Q: A phenylalanine on a target helix, flanked by leucines and charged side chains, marks this site on a bacterial RNA polymerase sigma subunit.

The target is: MPGELTQLLHAASEGDQPALNRLVALLYVDLKQLAHRCRRGSEAVDTTALVHECYLRFLNSGDLAVNDRAHFLNLSARIMRQLLCDFARERLAGKRGGGAAHFELRDDDAVERAEAERFLAVDQALEQLAETEPTRAHVVECRFFAGLTEEETAEATGRSLRSVQRDWQQARDWLGRRLQS

The starting minibinder is: MNKEFKALLQFLAGTLRLIAFRSKNPELKAEFRKAKREFLEAIENGESSKTTIDKLDKMVQVVEKIKEEEEQ

Modelled complex:
């Protein structure tokens, strides 16, 4: 039986504005709770504030204008990167202590740990890349962490589709060399 | 599908991915990864609104199972 999110999604897709507002409100609750668990330090970014800003931008606009949409996509990418990396740190830290009293590694657990390690390795590499090639680092944030399409990434970054494609390929090559030497 | 709604669908998918990433149930996580792959393919290929929403709906259903399990 379809749940509330499913019903709201279908209604919203057919233009039901109250359903769309409800869907966004439910997402906001989930993201706010996840953001409260974020352990990133006192850097300039507060994940809770980013989530709140995304929500306010959505509520204040019935239709996102082109500039507002680009900003929304950028905030989304920042939120996804911060939360994925925070949760990856939590996942890997949980294996360190003696808390594995019943320890049985499965292939699925190895996949999950490798995924968490990959998120953190890419995040660290992007900090270094951003010092010299901030636009390319931005493309990777959009593509790798947020899963945005090339077109969405072009919109978020203000670059042409061809430039995004080039930057993405070059960034993948750079990351592959750096992470595997 | 208009670009504003598509951006919202991506944000929803990202949120669902965060919830699924925190799950400790490997079967539900594997089910989610499959649903996510199908959704991303639909978006990238410019599939119809109905197809894209149906793929996202599969991701939502897995997350609802994850949430129910965590409330035990």
């Amino acid at each position: 039986m379809p749940g509330e999110l499913t019903q709201l999604l279908h209604a919203a897709s057919e233009g039901d504005q109250p359903a769309l507002n409800r869907l966004v409100a439910l997402l906001y609750v989930d993201l706010k709770q996840l953001a409260h668990r974020c352990r990133r330090g006192s850097e300039a970014v507060d994940t809770t504030a980013l989530v709140h800003e995304c929500y306010l931008r959505f509520l204040n606009s019935g239709d996102l204008a082109v500039n507002d949409r680009a900003h929304f996509l950028n905030l989304s990418a920042r939120i996804m990167r911060q939360l994925l990396c925070d949760f990856a740190r939590e996942r890997l830290a949980g294996k360190r202590g003696g808390g594995a009293a019943h320890f049985e590694l499965r292939d699925d657990d190895a996949v999950e740990r490798a995924e968490a390690e990959r998120f953190l390795a890419v995040d660290q590499a992007l900090e270094q890349l951003a010092e010299t090639e901030p636009t390319r680092a931005h493309v990777v944030e959009c593509r790798f962490f947020a899963g945005l399409t090339e077109e969405e990434t072009a919109e978020a970054t203000g670059r042409s589709l061809r430039s995004v494609q080039r930057d993405w390929q070059q960034a993948r090559d750079w990351l592959g060399r750096r992470l595997q030497s | 599908m208009n670009k504003e709604f598509k951006a919202l669908l991506q944000f929803l998918a990202g949120t669902l991915r965060l919830i699924a990433f925190r799950s400790k149930n490997p079967e539900l996580k594997a089910e989610f990864r499959k649903a996510k792959r199908e959704f991303l393919e639909a978006i990238e290929n410019g599939e119809s609104s109905k197809t894209t929403i149906d793929k996202l709906d599969k991701m939502v259903q897995v997350v609802e199972k994850i949430k129910e399990e965590e409330e035990q």

How do they meet?

A: That residue, target Phe87, meets the far end of the binder's first helix, which lies along a largely hydrophobic surface. The second helix faces acidic patches, and the third lies near the target's N-terminus. All structures here are computed, and each swap's effect is inferred from those predictions rather than measured. Every step starts from the template, meaning the best design so far.

Q: What happens with K3R and R17Q?

A: In the first helix, binder Lys3 lies against the similarly charged target Arg69, while binder Arg17 touches target Leu84 and hydrogen-bonds to the Phe145 backbone. Predicted affinity falls sharply. The variant has no reliable placement, so loss of that backbone bond is only a possible cause.

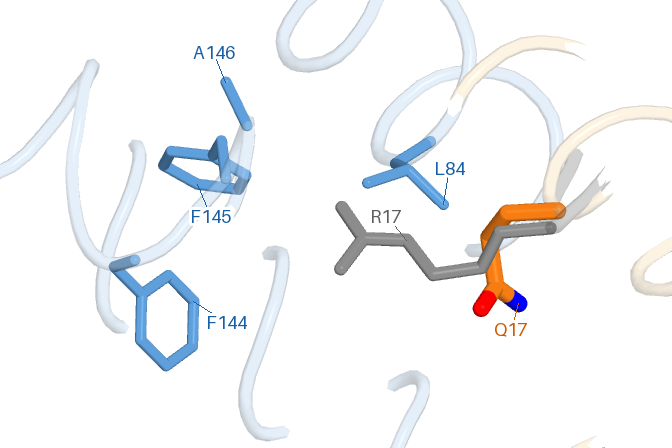
R17Q overlaid on the template's pose near target Leu84 and Phe145, with the old side chain gray, the new one orange and target residues blue. These views use one predicted model apiece and draw its polar contacts as dashes; the description keeps to bonds found in a majority of the models.

Q: And Q10Y with L18I?

A: Binder Gln10 touches target Leu148 and hydrogen-bonds to Glu152; binder Leu18 nestles among target Leu34, Met80, Leu83, Leu84 and Phe87. This variant is far less likely to bind, by the model. Its position is uncertain, but tyrosine's bulk or isoleucine's branching near the backbone could spoil the fit.

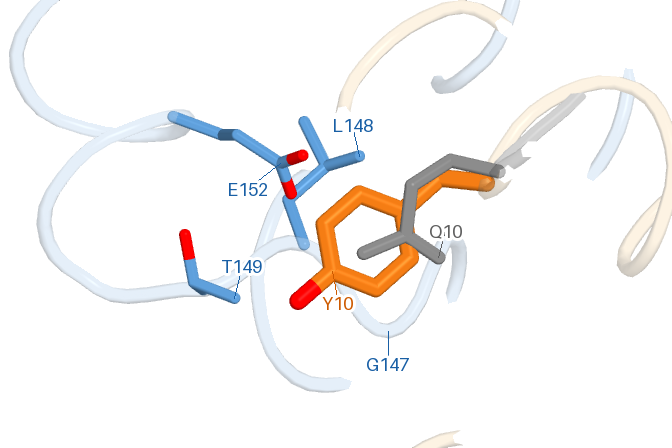
Q10Y overlaid on the template's pose near target Leu148 and Glu152.

Q: What about K3D and R33N?

A: Binder Lys3 neighbors target Arg69, and Arg33, in the binder's second helix, forms a salt bridge with target Glu112. The pair is predicted to weaken binding greatly. No dependable complex emerges. Aspartate might seem to suit a nearby arginine, but losing the bridge may outweigh that.

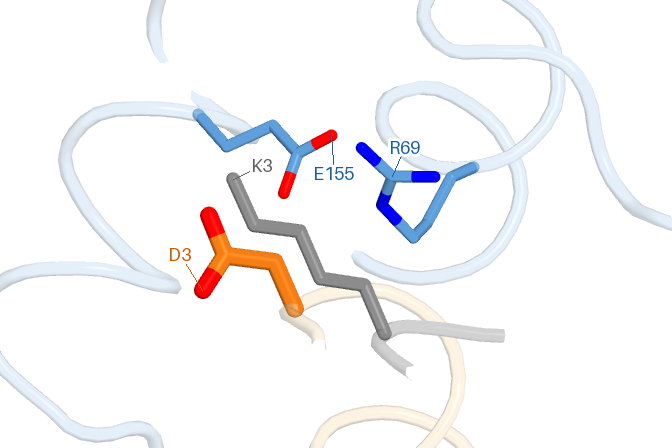
K3D overlaid on the template's pose near target Arg69 and Glu155.

Q: How do F21L and K29L fare?

A: Binder Phe21 sits among target Leu84, Phe87, Ala88, Glu115, Ala116 and Phe119, and binder Lys29 pairs with target Glu112. A much weaker binder is expected. It cannot be placed with confidence; leucine may underfill the ring's pocket, and it cannot replace lysine's charge.

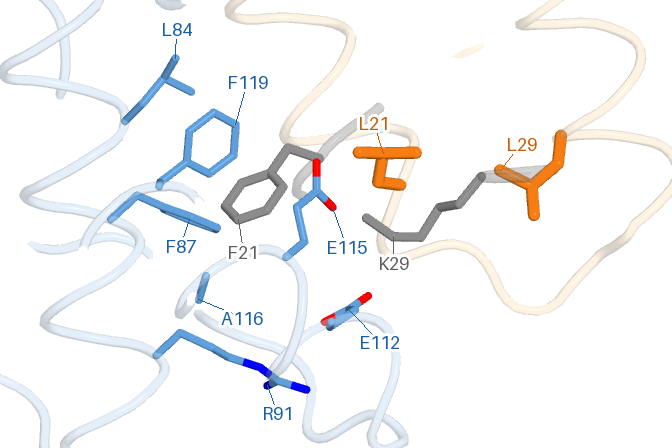
F21L and K29L with target Phe87, Glu112 and Phe119.

Q: What do K6Y and R17L do?

A: Binder Lys6 only grazes target Glu152, while binder Arg17 bonds to the target's Phe145 backbone. Together the swaps are predicted to be very harmful. The new contacts are uncertain, though a leucine side chain cannot supply that hydrogen bond.

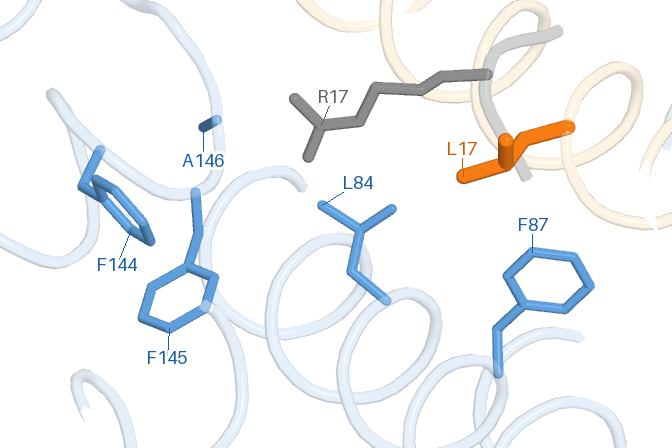
R17L with target Leu84, Phe87 and Phe145.

Q: And the methionines, F5M and L8M?

A: Binder Phe5 rests on target Ala12, Ser13 and Leu20, and binder Leu8 on target Leu20 and Val24. Predicted affinity drops steeply. No trustworthy arrangement appears, hinting that this patch needs particular shapes as well as hydrophobicity.

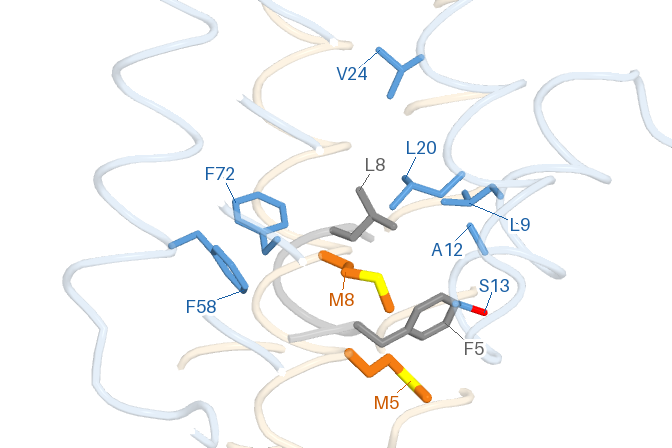
F5M and L8M with target Ala12, Ser13, Leu20 and Val24.

Q: What follows from L8N and F11A?

A: Binder Leu8 covers target Leu20 and Val24, while binder Phe11 reaches target Leu31, Cys54, Phe72, Ser76 and Met80. By the model, binding becomes much less likely. The binder finds no clear seat, plausibly because both swaps remove hydrophobic surface.

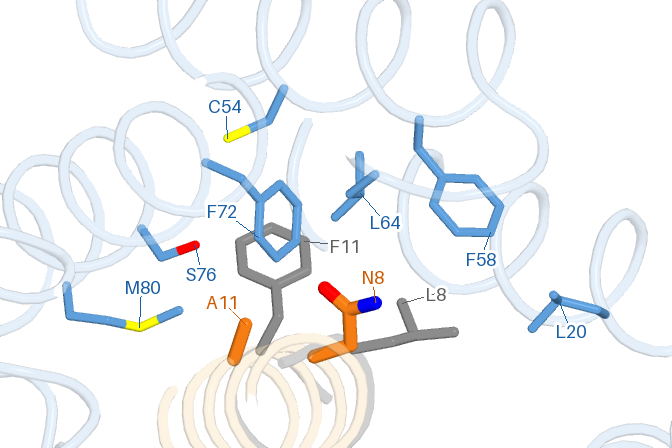
L8N and F11A overlaid on the template's pose near target Leu20, Cys54 and Phe72.

Q: How about L9E with I43R?

A: Binder Leu9 just brushes the target's own Leu9, and binder Ile43, in the second helix, touches target Thr149. This step is predicted to strengthen binding, and it replaces the starting design as the template. Binder Arg43 keeps that contact and adds a salt bridge to target Glu152, which binder Gln10 releases. Binder Glu9 has no lasting partner, so the bridge is a plausible explanation, though neither swap is tested alone.

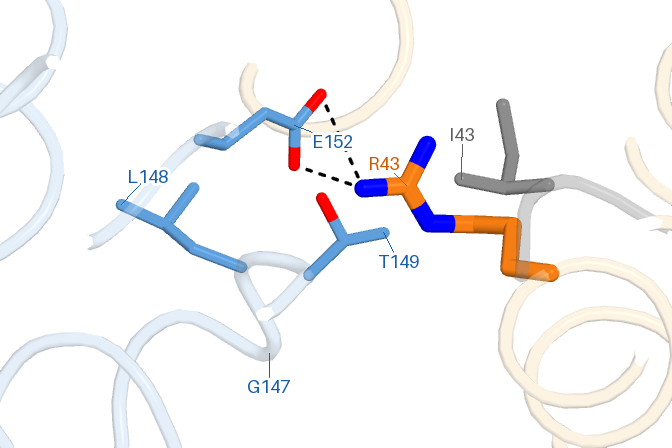
I43R with target Thr149 and Glu152.

Q: What comes of K29E and R43K?

A: Binder Lys29 and Arg43 pair with target Glu112 and Glu152, respectively. Predicted affinity falls. Binder Lys43 keeps its bridge, while binder Glu29 gains one to target Arg91 but sits beside the target's negative Glu112. That repulsion may cost more than the new bridge returns.

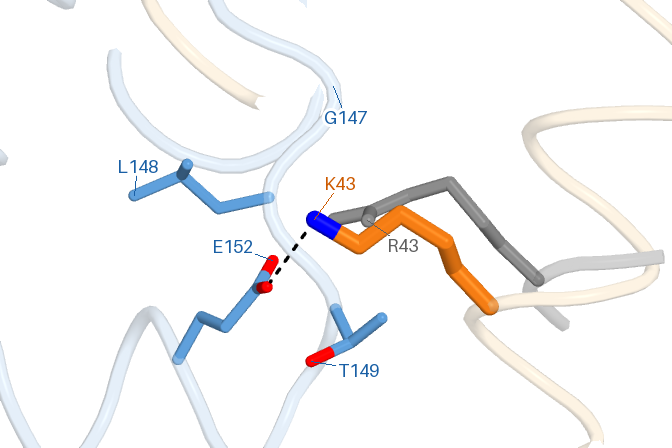
R43K with target Thr149 and Glu152.

Q: And A7L with P26K?

A: Binder Ala7 scarcely reaches target Leu64, Phe72 and Leu73; binder Pro26, early in the second helix, touches target Asp108. The result is expected to be a stronger binder, and both swaps join the template. Binder Leu7 settles against target Phe72 and Leu73, and binder Lys26 adds a salt bridge to target Asp109. Filling a hydrophobic gap and matching an acidic patch could both contribute.

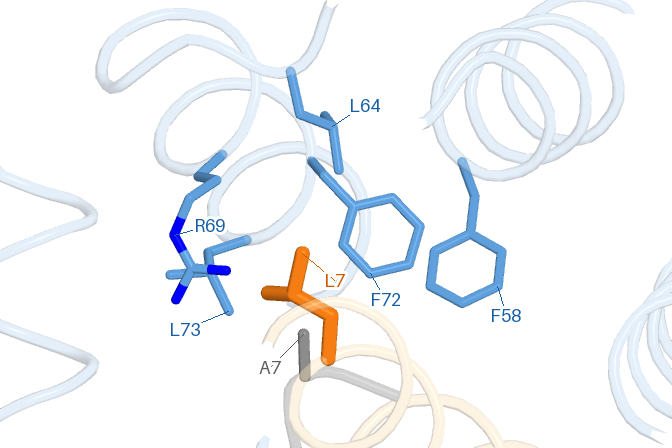
A7L with target Leu64, Phe72 and Leu73.

Q: What about R17Q, now with R22G?

A: Binder Arg17 touches target Leu84 and Phe119 and bonds to the Phe145 backbone. Binder Arg22 lies against target Arg37 and Phe87 and pairs with Glu90. The step is predicted to be harmful. Binder Gln17 retains only target Leu84, and binder Gly22 hardly meets the target. Lost reach may be responsible, along with glycine's tendency to loosen helices.

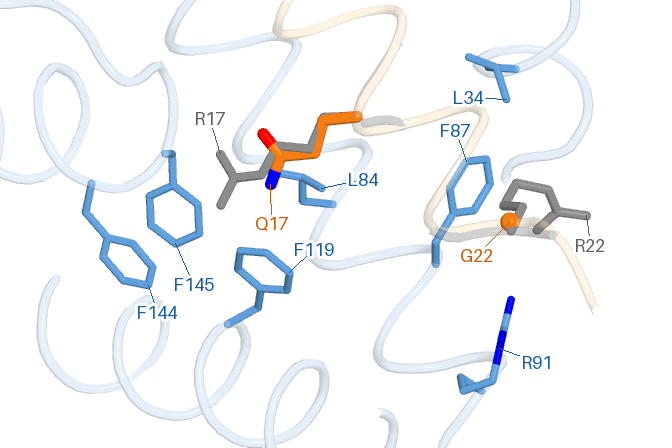
R17Q and R22G with target Leu84, Phe87, Phe119 and Phe145.

Q: Where do E4Q and V60I lead?

A: Binder Glu4 touches target Phe58, and Val60, in the binder's third helix, touches target Leu5 and Thr6. Predicted affinity rises, and the template takes both swaps. Binder Gln4 hydrogen-bonds to target Gln17, Ser61 and the Phe58 backbone, while binder Ile60 meets target Leu5 and Leu9. An amide can donate hydrogen bonds where a carboxylate cannot, which may help, as may isoleucine's extra bulk.

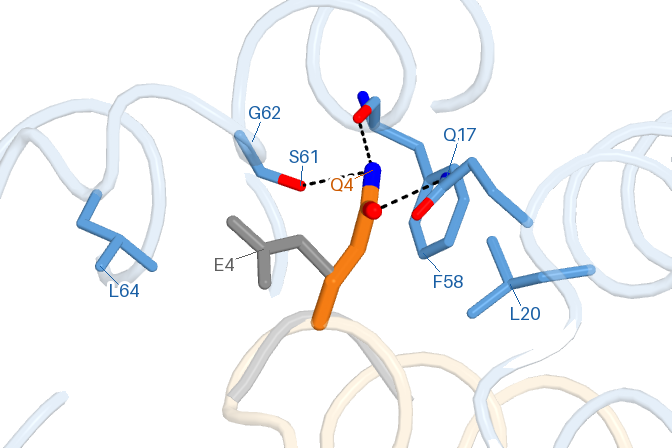
E4Q with target Gln17, Phe58 and Ser61.

Q: How do R17Y and R22M compare?

A: Binder Arg17 holds target Phe119 and the Phe145 backbone; binder Arg22 rests on target Phe87 near the positive Arg37. The variant is less likely to bind, by the model. Binder Met22 keeps the packing without the repulsion, and binder Tyr17 hydrogen-bonds to target Glu115 instead. The missing backbone bond is again a suspect.

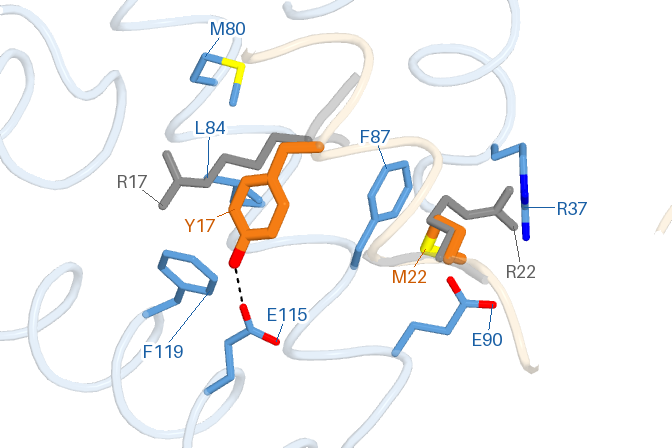
R17Y and R22M with target Arg37, Phe87, Glu115 and Phe119.

Q: And T15R with F21Y?

A: Binder Thr15 lies on target Leu27 and Leu31, and binder Phe21 fills the pocket by target Phe87. These swaps are predicted to weaken binding severely. Binder Arg15 leaves the leucines for a salt bridge with target Asp30, and binder Tyr21 loses target Leu84 and Ala116. Both spots may tolerate added polarity poorly.

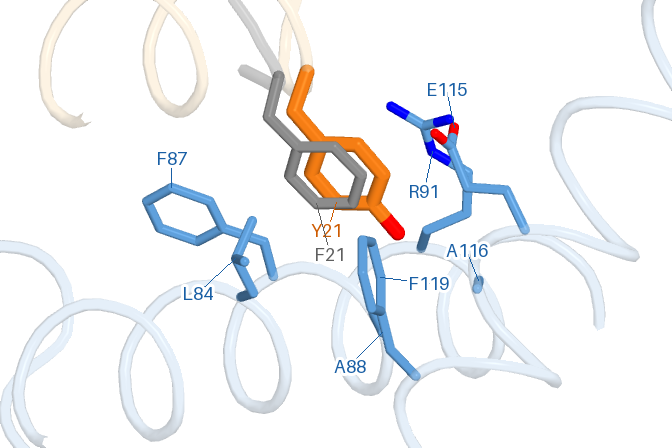
F21Y with target Leu84, Phe87, Ala116 and Phe119.

Q: What is the effect of L8T and K26E?

A: Binder Leu8 now touches target Leu20, Leu23, Val24 and Phe58, and binder Lys26 pairs with target Asp109. A weaker binder is expected. Binder Thr8 loses the leucines, while binder Glu26 gives up the bridge and approaches target Glu112. Poorer packing or charge repulsion could account for it.

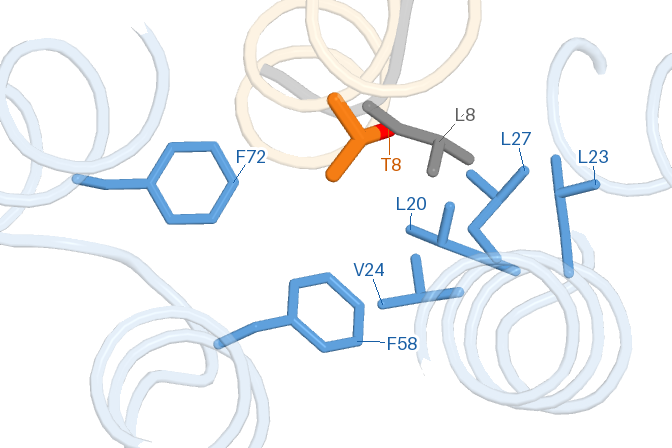
L8T with target Leu20, Leu23, Val24 and Phe58.

Q: What about R22H and L56V?

A: Binder Arg22 leans on target Phe87, and binder Leu56, in the third helix, on target Leu9. Predicted affinity falls a long way. Both contacts survive, and binder His22 also reaches target Leu34, which binder Leu18 loses. Binder Gln10 drops a hydrogen bond to target Ser76, but such shifts do not readily explain so large an effect.

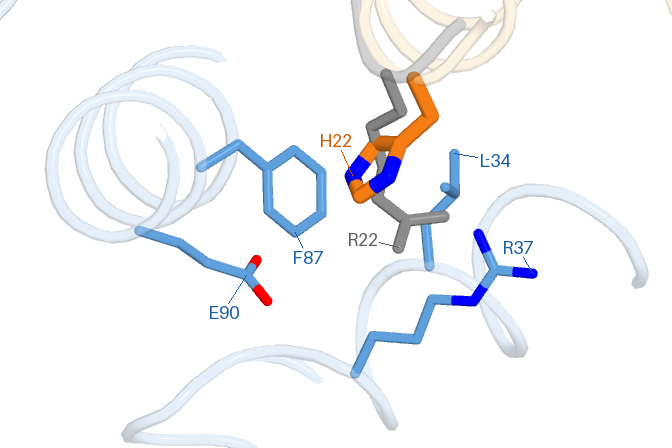
R22H with target Leu34, Arg37 and Phe87.

Q: How does L8F with I19N turn out?

A: Binder Leu8 occupies the patch around target Val24, and binder Ile19 touches target Asp30. The combination is predicted to weaken binding. Yet binder Phe8 keeps the old neighbors and adds target Leu27, and binder Asn19 hydrogen-bonds to target Asp30. The contacts leave this result unexplained, unless it matters that binder Phe11 loses target Leu27.

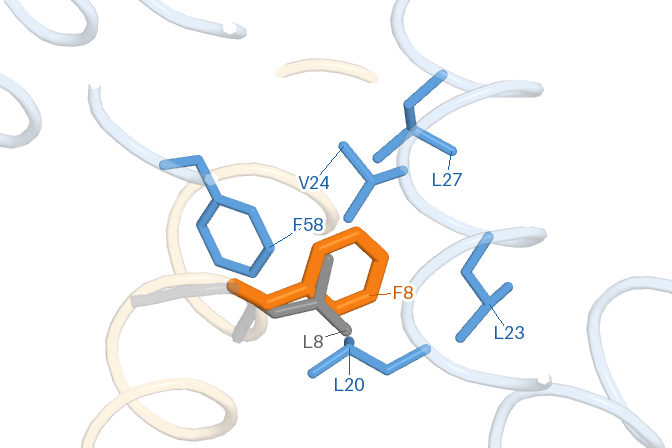
L8F with target Leu20, Val24, Leu27 and Phe58.

Q: And K3T with K67M?

A: Binder Lys3 lies against target Arg69 and hydrogen-bonds to it through its own backbone; binder Lys67, in the third helix, pairs with target Asp30. By the model, binding is less likely. Binder Thr3 keeps the contact without the hydrogen bond, and binder Met67 has no consistent partner. Either lost polar link could matter.

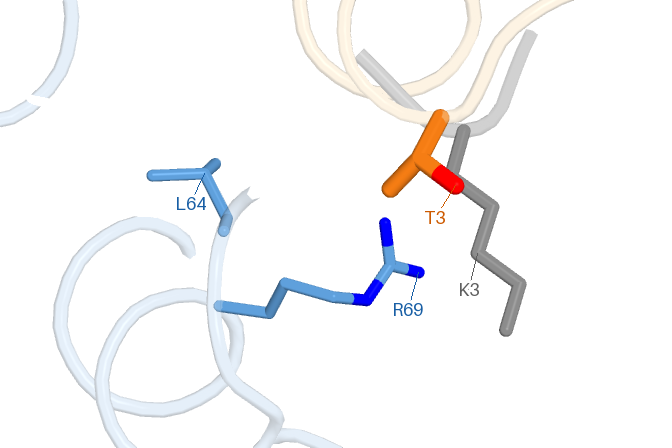
K3T with target Leu64 and Arg69.

Q: Which design comes out best overall?

A: The template carrying E4Q, A7L, L9E, P26K, I43R and V60I. It is expected to be a far stronger binder than the start, and its interface is confidently predicted.

Its sequence is: MNKQFKLLEQFLAGTLRLIAFRSKNKELKAEFRKAKREFLEARENGESSKTTIDKLDKMIQVVEKIKEEEEQ

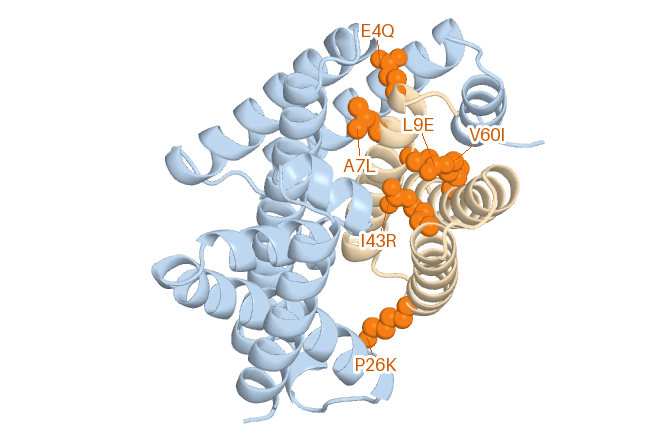
The whole final complex, with the target pale blue, the binder pale orange and side chains that differ from the start as orange spheres.

Q: So what does this target want from a binder?

A: The swaps come in pairs, so individual preferences are inferences. The predictions favor a closely fitted, mostly hydrophobic first helix, with binder Phe5, Leu7, Leu8, Phe11 and Thr15 along its face and Leu18 and Phe21 beside the target's Phe87. They also favor hydrogen-bond donors that reach the target's backbone, as binder Gln4 and Arg17 do.

On the second helix, they favor positive side chains: binder Lys26, Lys29, Arg33 and Arg43 face the acidic surface of target Asp109, Glu112, Glu115 and Glu152. On the third, aliphatic binder Ile53, Leu56 and Ile60 cover the area around target Leu9, and binder Lys67 pairs with target Asp30.

The predictions disfavor designs that put acids at binder positions 26 or 29, shrink the rings of binder Phe11 or Phe21, or replace binder Lys3, Leu8, Arg17 or Arg22 with the alternatives tried. Even chemically similar swaps on the hydrophobic face deserve caution, and a new hydrogen bond or salt bridge does not guarantee higher predicted affinity.